# Fitting an antibody to the surface of YozE

How does an antibody grip a surface where acidic side chains lie among leucines and tyrosines? Covering the nonpolar groups is favorable, but any charged or polar neighbor that loses its water needs a new partner. That is the problem posed by this patch of helices and loops on the UPF0346 protein YozE.

Target sequence: MKSFYHYLLKYRHPKPKDSISEFANQAYEDHSFPKTSTDYHEISSYLELNADYLHTMATFDEAWDQYESEVHGR

Starting antibody Fv: VH: EVQLVQSGAEVKKPGSSVKVSCKASGGSFRDSAFSWVRQAPGQGLEWMGGIIVILGTPNYAQKFQGRVTITADESTSTAYMELSSLRSEDTAVYYCARAQARGEDSFIWGQGTLVTVSS VL: NFMLTQPHSVSESPGKTVTISCTRSSGSIISNGVYWYQQRPGSAPTTVIYRGDSRPSGVPDRFSGSIDSSSNSASLTISGLKTEDEADYYCQSRDRSSNVYVFGGGTKLTVL

Predicted starting complex, target first:
């Protein structure tokens, strides 16, 4: 199963225009990001407690819903 | 109600180690991050390190790398900080602070533990 | 690494407004990474602002936090000053390159 981190990296962009691509760029620079996790609770706890680069957890939840749809909806 | 209770004051000799406990009650221990912060007499706050309980990997300030060990024990809801090779300049009040995901993620502080290092 | 610079002391009269600055020496200051702590003499610190501008339960709304990207600084503003606000105040921010936290040097607020 592809980790959330590896899924998120596909949204990286040199000139980000939306919150998810900004999130992807910042997460890539975050060396402490839990890169192998597939667990919502672990990642959301990490981000809420340690990710100064997220304006709102809504951005994470939106990205997570897309990830979960891809890994389960198909 | 969330509460942090730290172990009592200690007097230590140079070269020894101290391990300070921080017992948490209330909330979800697993969803917590703990920070350890010290304050020498008359000085400001200095961050030593922290741990996100669910991830289990501590992170340390470079100044303390190699001398500090931070752990968390879910079975007793207790965070620990151990500082080795104590020197007189390690005399300080040591605080734990807890932030909790899925609630208020502001830090709640323990009462502090005075560690005195003297010969 | 970076430093957070605060004024050593500020003073103001009851009922007035005070602003305490926190300037980051290198790298961009990021609102969600800024915390403010109050420490009364002889007591443990308490959090008065987290994630730049949020107040914990029990912290009155006369405490507010803000950020100024152009000066690379954060500010704690206390309006309607009360004598009980007399304390030391510390800002804190994360060093993203090493994933460690840095405290400012602290500001002693005297309420006349």
């Amino acid at each position: 199963m592809k980790s959330f981190y590896h899924y998120l990296l596909k949204y990286r962009h040199p000139k980000p225009k939306d919150s998810i691509s900004e999130f992807a760029n910042q997460a890539y620079e975050d060396h402490s990001f839990p890169k192998t996790s597939t667990d919502y609770h672990e990642i959301s706890s990490y981000l809420e407690l340690n990710a100064d680069y997220l304006h709102t957890m809504a951005t994470f939840d939106e990205a997570w819903d897309q990830y979960e749809s891809e890994v389960h909806g198909r | 109600e969330v509460q942090l209770v730290q172990s009592g004051a200690e007097v230590k000799k140079p070269g020894s180690s101290v391990k300070v406990s921080c017992k948490a009650s209330g909330g979800s221990f697993r969803d917590s991050a703990f920070s350890w912060v010290r304050q020498a007499p008359g000085q400001g706050l200095e961050w030593m390190g922290g741990i996100i309980v669910i991830l289990g990997t501590p992170n340390y300030a470079q100044k303390f790398q190699g001398r500090v060990t931070i752990t968390a024990d879910e079975s007793t809801s207790t965070a620990y900080m151990e500082l080795s090779s104590l020197r007189s300049e390690d005399t300080a009040v040591y605080y734990c602070a807890r932030a909790q995901a899925r609630g208020e993620d502001s830090f709640i502080w323990g009462q502090g533990t005075l560690v005195t290092v003297s010969s | 690494n970076f430093m957070l610079t605060q004024p050593h002391s500020v003073s103001e009269s009851p009922g007035k407004t005070v602003t305490i600055s926190c300037t980051r020496s290198s790298g961009s200051i990021i609102s969600n990474g800024v915390y403010w702590y109050q420490q009364r003499p002889g007591s443990a610190p308490t959090t008065v602002i987290y994630r730049g501008d949020s107040r914990p339960s029990g912290v009155p709304d006369r405490f507010s936090g803000s950020i100024d990207s152009s000066s690379n600084s954060a500010s704690l503003t206390i309006s309607g000053l009360k004598t009980e606000d007399e304390a030391d105040y510390y800002c804190q921010s994360r060093d993203r390159s090493s994933n460690v936290y840095v405290f400012g040097g602290g500001t002693k607020l005297t309420v006349l």

Every structure and binding outcome here comes from computation, and none has been measured. Numbering runs sequentially along each chain, without a standard antibody scheme. Binder residues are marked heavy or light, and each mutant is built from and compared with the reference, the best design so far.

At the start, the heavy chain's loops cover the target's helical stretch from H41 to N50, while the light chain's loops gather mainly around target N50, D52 and Y53.

## 1. Heavy R30T

Heavy R30, in CDR-H1, only grazes target H41. What is your verdict on heavy R30T: tighter, looser, or the same binding?

About the same, by prediction. The threonine finds no lasting contact, which suggests that the arginine contributes little here. The starting design remains the reference.

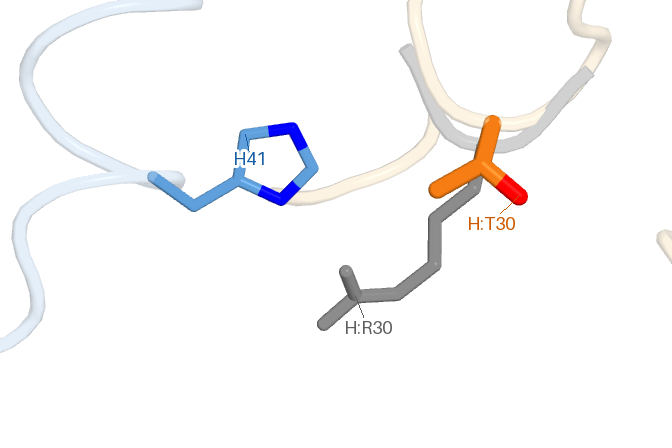
Heavy R30T beside target H41, with the old side chain gray, the new one orange and the target's residues blue. Dashes in these pictures mark polar contacts in a single prediction; some don't hold up in repeat predictions, and the text doesn't count them.

## 2. Heavy I52K/D105K

Heavy I52, in CDR-H2, rests against target Y46 and N50, while heavy D105, in CDR-H3, has no regular partner on the target. Would heavy I52K/D105K make the antibody worse at binding or better?

Far worse, the prediction says. The mutant cannot be placed reliably on the target, so there are no new contacts to read. Burying a lysine's charge where isoleucine lay could be costly, though this pair alone cannot separate the two mutations. We keep the reference.

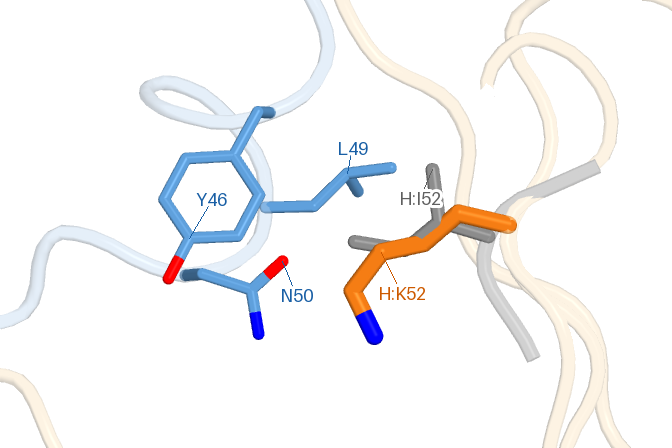
Heavy I52K with target Y46, L49 and N50.

## 3. Heavy L55I and light R96I

Heavy L55, in CDR-H2, lies against target E42 and Y46. Light R96, in CDR-L3, hydrogen-bonds to target Q26, forms a salt bridge with D52 and leans on Y53. Does turning both into isoleucine make a weaker binder?

No, a stronger one is predicted, and it becomes the reference. Heavy I55 keeps the old contacts and also reaches target P34, while light I96 retains only the packing against target Y53. Elsewhere, heavy D31 gains a hydrogen bond to target S45, and heavy I52 meets target L49. A closer nonpolar fit may outweigh the lost polar bonds, but neither mutation can take the credit alone.

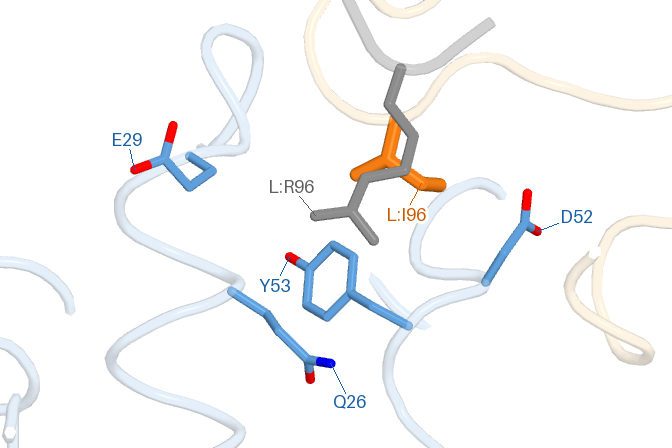
Light R96I with target Q26, E29, D52 and Y53.

## 4. Heavy D31W and light N99H

Heavy D31, in CDR-H1, hydrogen-bonds to target H41 and S45, and light N99, in CDR-L3, to target S32 and N50. With tryptophan and histidine in their respective places, is binding tighter, looser, or the same?

Much looser in the model, with no dependable bound arrangement. Both mutations put rings where compact polar groups made hydrogen bonds, so either could crowd the interface. Neither is kept.

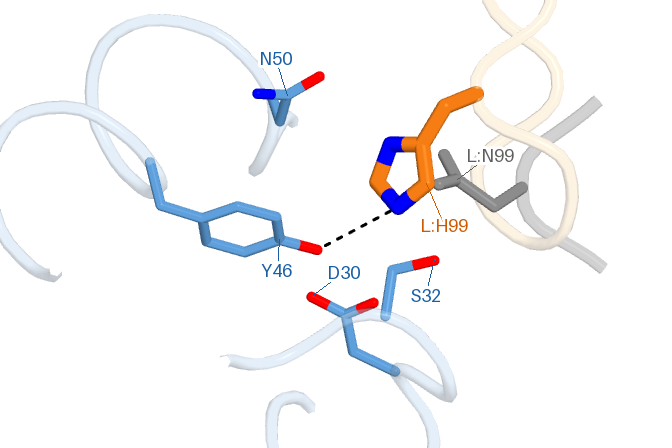
Light N99H with target D30, S32, Y46 and N50.

## 5. Heavy A99K/A101P/E104Q and light I96N

In CDR-H3, heavy A99 brushes target L49, heavy A101 nestles against target S45, E48 and L49, and heavy E104 makes no lasting contact. Light I96 rests on target Y53. Would these four mutations leave binding worse or better?

Far worse, as computed, so the reference stands. Heavy K99 packs against target L49 and bonds to its backbone, but heavy P101 only skims target E48 and L49, and heavy Q104 stays unengaged. Light N96 makes only glancing contacts. Hydrogen bonds from heavy R102 to target S45 and from light N99 to target S32 disappear. Proline may distort CDR-H3, and asparagine may be a poor substitute for nonpolar packing.

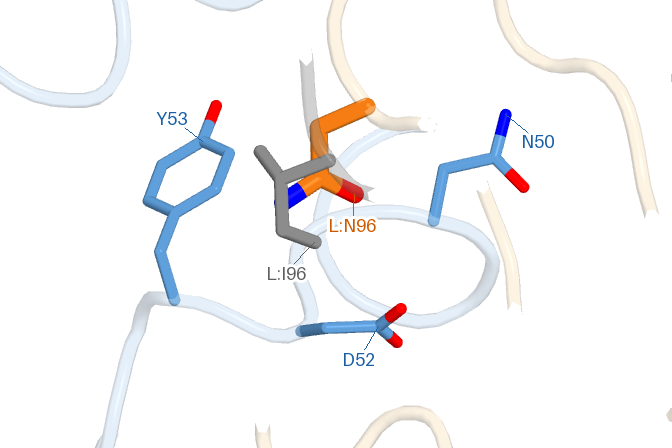
Light I96N with target N50, D52 and Y53.

## 6. Heavy D105K

Heavy D105 still has no steady partner on the target. Does heavy D105K, taken alone, weaken binding?

No, it strengthens predicted binding, and this mutant is the new reference. The lysine forms a salt bridge with target E48, and exchanging a negative charge for a positive one plausibly suits this acidic surface. That points to heavy I52K as the likely problem in mutant 2.

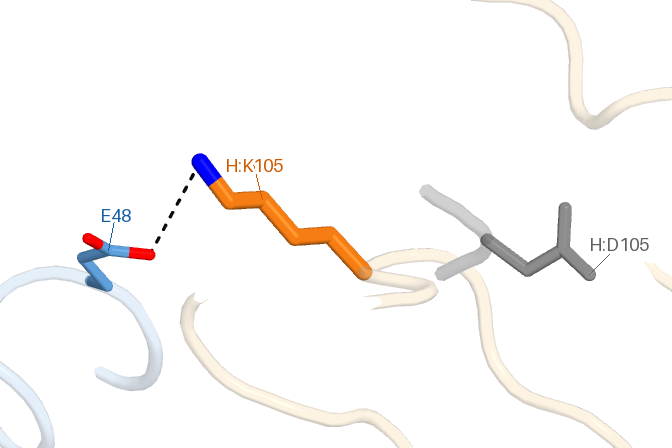
Heavy D105K with target E48.

## 7. Heavy I55V and light G33A/R51L/S97T

Heavy I55 covers target P34, E42 and Y46. The other contacts are faint: light G33 in CDR-L1 with target D52, light R51 in CDR-L2 with target E48 and L54, and light S97 in CDR-L3 with target E29 and H31. Your verdict on this set: tighter, looser, or the same?

Looser, by prediction, and the set is dropped. Light A33 packs against target D52, and light T97 gains a backbone hydrogen bond with target H31. However, heavy V55 holds only target Y46, and light L51 loses touch. The shorter valine and the removal of a positive charge may cost more than the new contacts return.

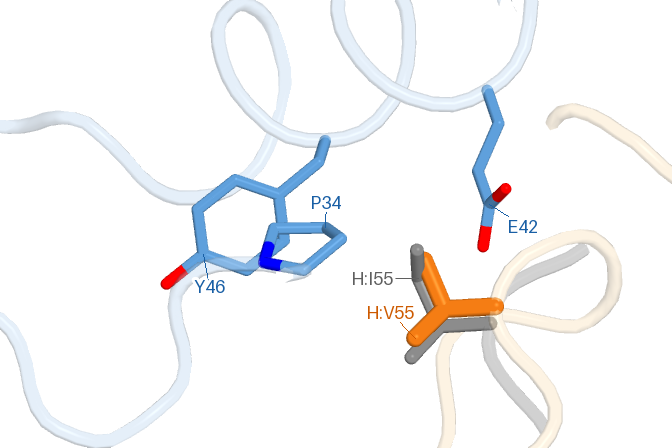
Heavy I55V with target P34, E42 and Y46.

## 8. Heavy A33Y/Q100V and light N99S/Y101L

Heavy A33, in CDR-H1, sits against target L49, which heavy Q100 in CDR-H3 just reaches. In CDR-L3, light N99 hydrogen-bonds to target S32, and light Y101 to target N50. Would changing all four make binding worse or better?

Better, the model says, and all four enter the reference. Heavy Y33 still packs against target L49, and heavy V100 still just reaches it. Light L101 lets go of the target, but light S99 bonds to both target S32 and N50. New hydrogen bonds join heavy N59 to target S32, light R94 to the backbone of target L49, and the backbones of light S97 and target H31. The loops may settle into a better polar fit, with the credit belonging to the set.

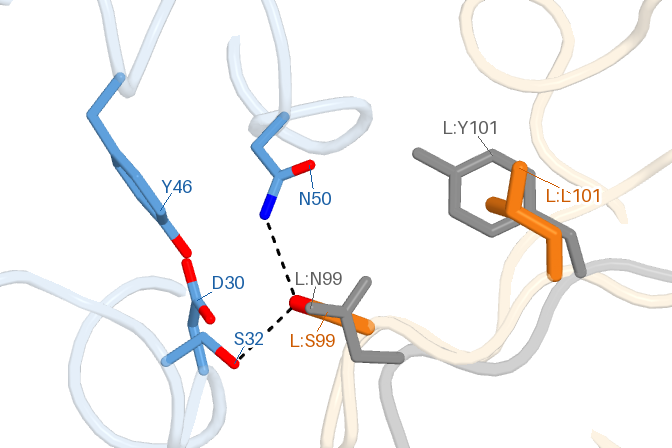
Light N99S/Y101L with target D30, S32, Y46 and N50.

## 9. Heavy D31M and light G33E

Heavy D31 lies against target H41 and bonds to it and to S45, while light G33 grazes target D52. Does this pair of mutations make a weaker binder?

Yes, a far weaker one by prediction, and no trustworthy complex emerges. Methionine cannot reproduce the aspartate's hydrogen bonds, and glutamate would bring a like charge toward target D52. Either could be responsible, and both are discarded.

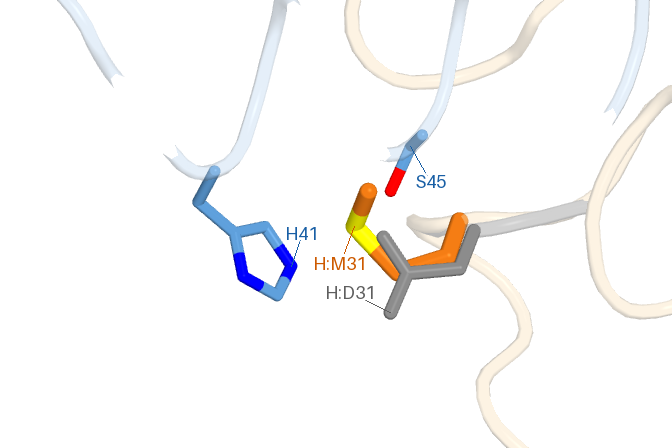
Heavy D31M, laid onto the reference's pose, with target H41 and S45.

## 10. Light S98T

Light S98, in CDR-L3, makes only slight contact with target S32. Is binding with light S98T tighter, looser, or the same?

About the same, as modelled. Threonine touches that serine just as lightly, so its extra methyl group seems to find nothing useful to do. The reference is unchanged.

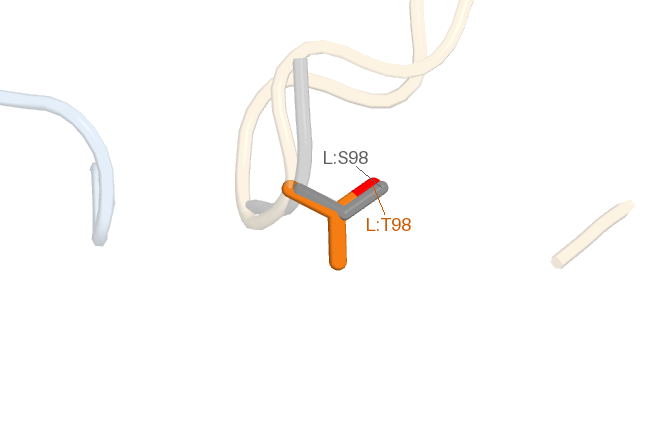
Light S98T, with no target residue near enough to be drawn.

## 11. Heavy A101H and light G33N

Heavy A101 fits against target S45, E48 and L49, and light G33 is at the edge of target D52. Would these larger residues make binding worse or better?

Far worse in the prediction, so neither stays. Heavy H101 touches the same residues, and light N33 packs against target D52, which gains a salt bridge from light R51. Yet heavy R102 loses its hydrogen bonds to target S44 and S45, and heavy I52 leaves target L49. Added bulk may preserve local contacts while displacing the neighbors.

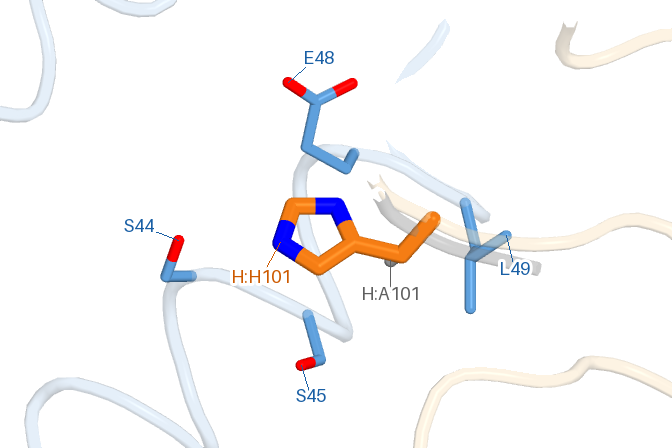
Heavy A101H with target S44, S45, E48 and L49.

## 12. Heavy D31S

Heavy D31 links target H41 and S45, and serine can also form hydrogen bonds. Does heavy D31S weaken binding?

Yes, predicted binding is weaker, and the aspartate stays. Serine bonds to target S45 but gives up H41, and heavy R102 loses its own bond to target S45. Contacts gained elsewhere apparently cannot replace the aspartate's reach or charge.

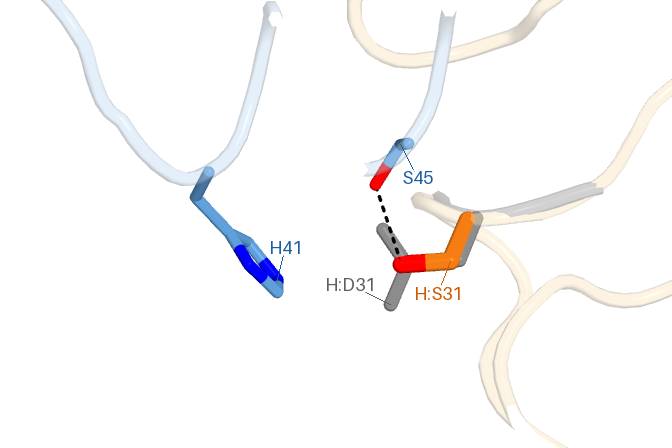
Heavy D31S with target H41 and S45.

## 13. Heavy S32Y and light S98Q

Heavy S32, in CDR-H1, skims target L49, and light S98 skims target S32. What is your verdict on enlarging both: tighter, looser, or the same?

Much looser, by computation, and the reference holds. Both new side chains remain marginal contacts. Despite some gains elsewhere, heavy D31 loses target S45, heavy I52 loses target N50, and heavy I55 loses target Y46. These heavy-chain losses suggest that the tyrosine shifts nearby loops, although its effect is not isolated.

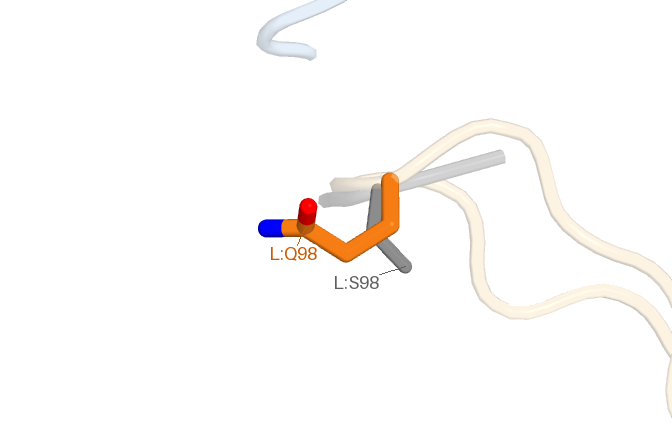
Light S98Q, with no target residue near enough to be drawn.

## 14. Heavy S32V/I55V and light N32Y/S99T

Heavy S32 brushes target L49, and heavy I55 covers target P34, E42 and Y46. Light N32, in CDR-L1, rests on target D52, and light S99 bonds to target S32 and N50. Would this combination bind worse or better?

Far worse, the model predicts, and it is set aside. Light Y32 spreads across target D52 through H55 and bonds to the backbone of Y53. But light T99 trades hydrogen bonds for packing, and both heavy valines make only faint contact. Heavy D31 loses its hydrogen bond to target H41, as does heavy R102 to target S45 and E48. The gain on the target's loop seems to come at the expense of the helix.

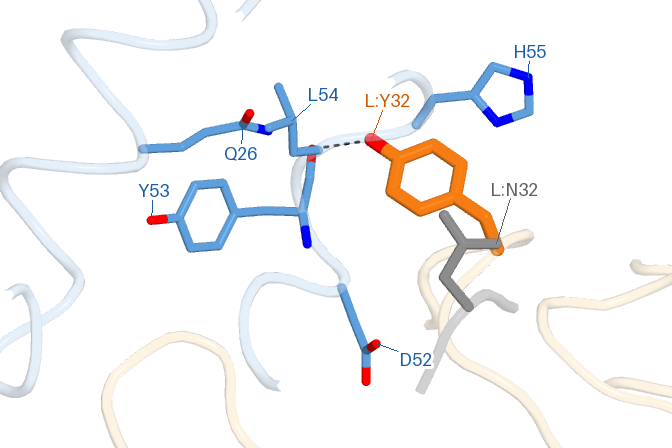
Light N32Y with target Q26, D52, Y53, L54 and H55.

## 15. Heavy D31N

Heavy D31 bonds to target H41 and S45, and asparagine offers nearly the same shape without the charge. Does heavy D31N make a weaker binder?

Yes, weaker by prediction, so it is not kept. Like serine, asparagine holds target S45 and loses H41. Light R94 also loses its bond to the backbone of target N50. Since similar size is not enough, the carboxylate itself probably matters.

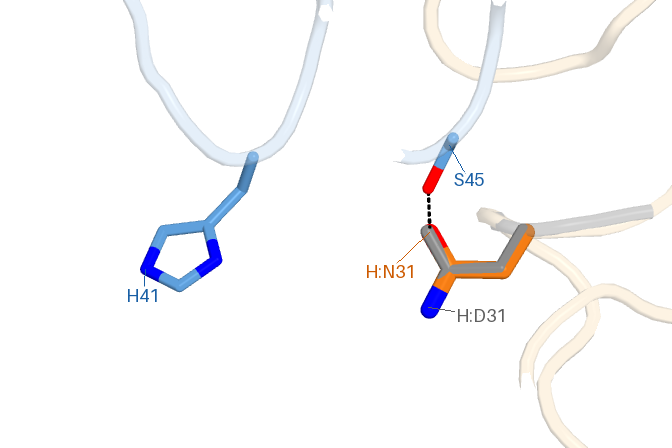
Heavy D31N with target H41 and S45.

## What this target wants

The best design is mutant 8, carrying heavy A33Y/L55I/Q100V/D105K and light R96I/N99S/Y101L. It is predicted to bind far better than the start, and its interface is modelled with confidence.

Its sequence: VH: EVQLVQSGAEVKKPGSSVKVSCKASGGSFRDSYFSWVRQAPGQGLEWMGGIIVIIGTPNYAQKFQGRVTITADESTSTAYMELSSLRSEDTAVYYCARAVARGEKSFIWGQGTLVTVSS VL: NFMLTQPHSVSESPGKTVTISCTRSSGSIISNGVYWYQQRPGSAPTTVIYRGDSRPSGVPDRFSGSIDSSSNSASLTISGLKTEDEADYYCQSRDISSSVLVFGGGTKLTVL

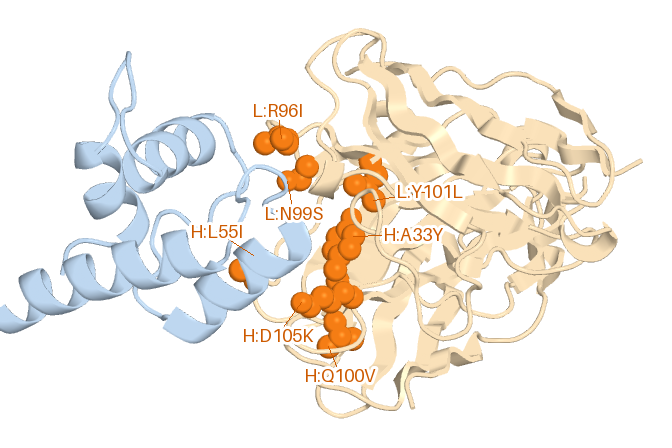
The whole final complex, with the target pale blue, the binder pale orange and the side chains that differ from the start as orange spheres.

Along the helix, the predictions favor aspartate at heavy 31 for target H41 and S45, a small alanine at heavy 101, and arginine at heavy 102 for target S44, S45 and E48. Isoleucines at heavy 52, 54 and 55, with tyrosine at heavy 33, cover target P34, E42, Y46 and L49. Lysine is favored over aspartate at heavy 105, perhaps through general charge attraction, since its salt bridge is not a steady feature of the final complex.

On the light chain, the favored design has arginine at 94 for target N50 and D52, isoleucine at 96 against target Y53, and serine at 99 between target S32 and N50.

The clearest thing to avoid is replacing heavy D31. Less certainly, because these mutations come in combinations, the predictions disfavor charge at heavy 52, a shorter side chain at heavy 55, proline or bulk at heavy 101, and larger residues at heavy 32 or light 33. Overall, they favor new contacts that leave the hold on the helix intact.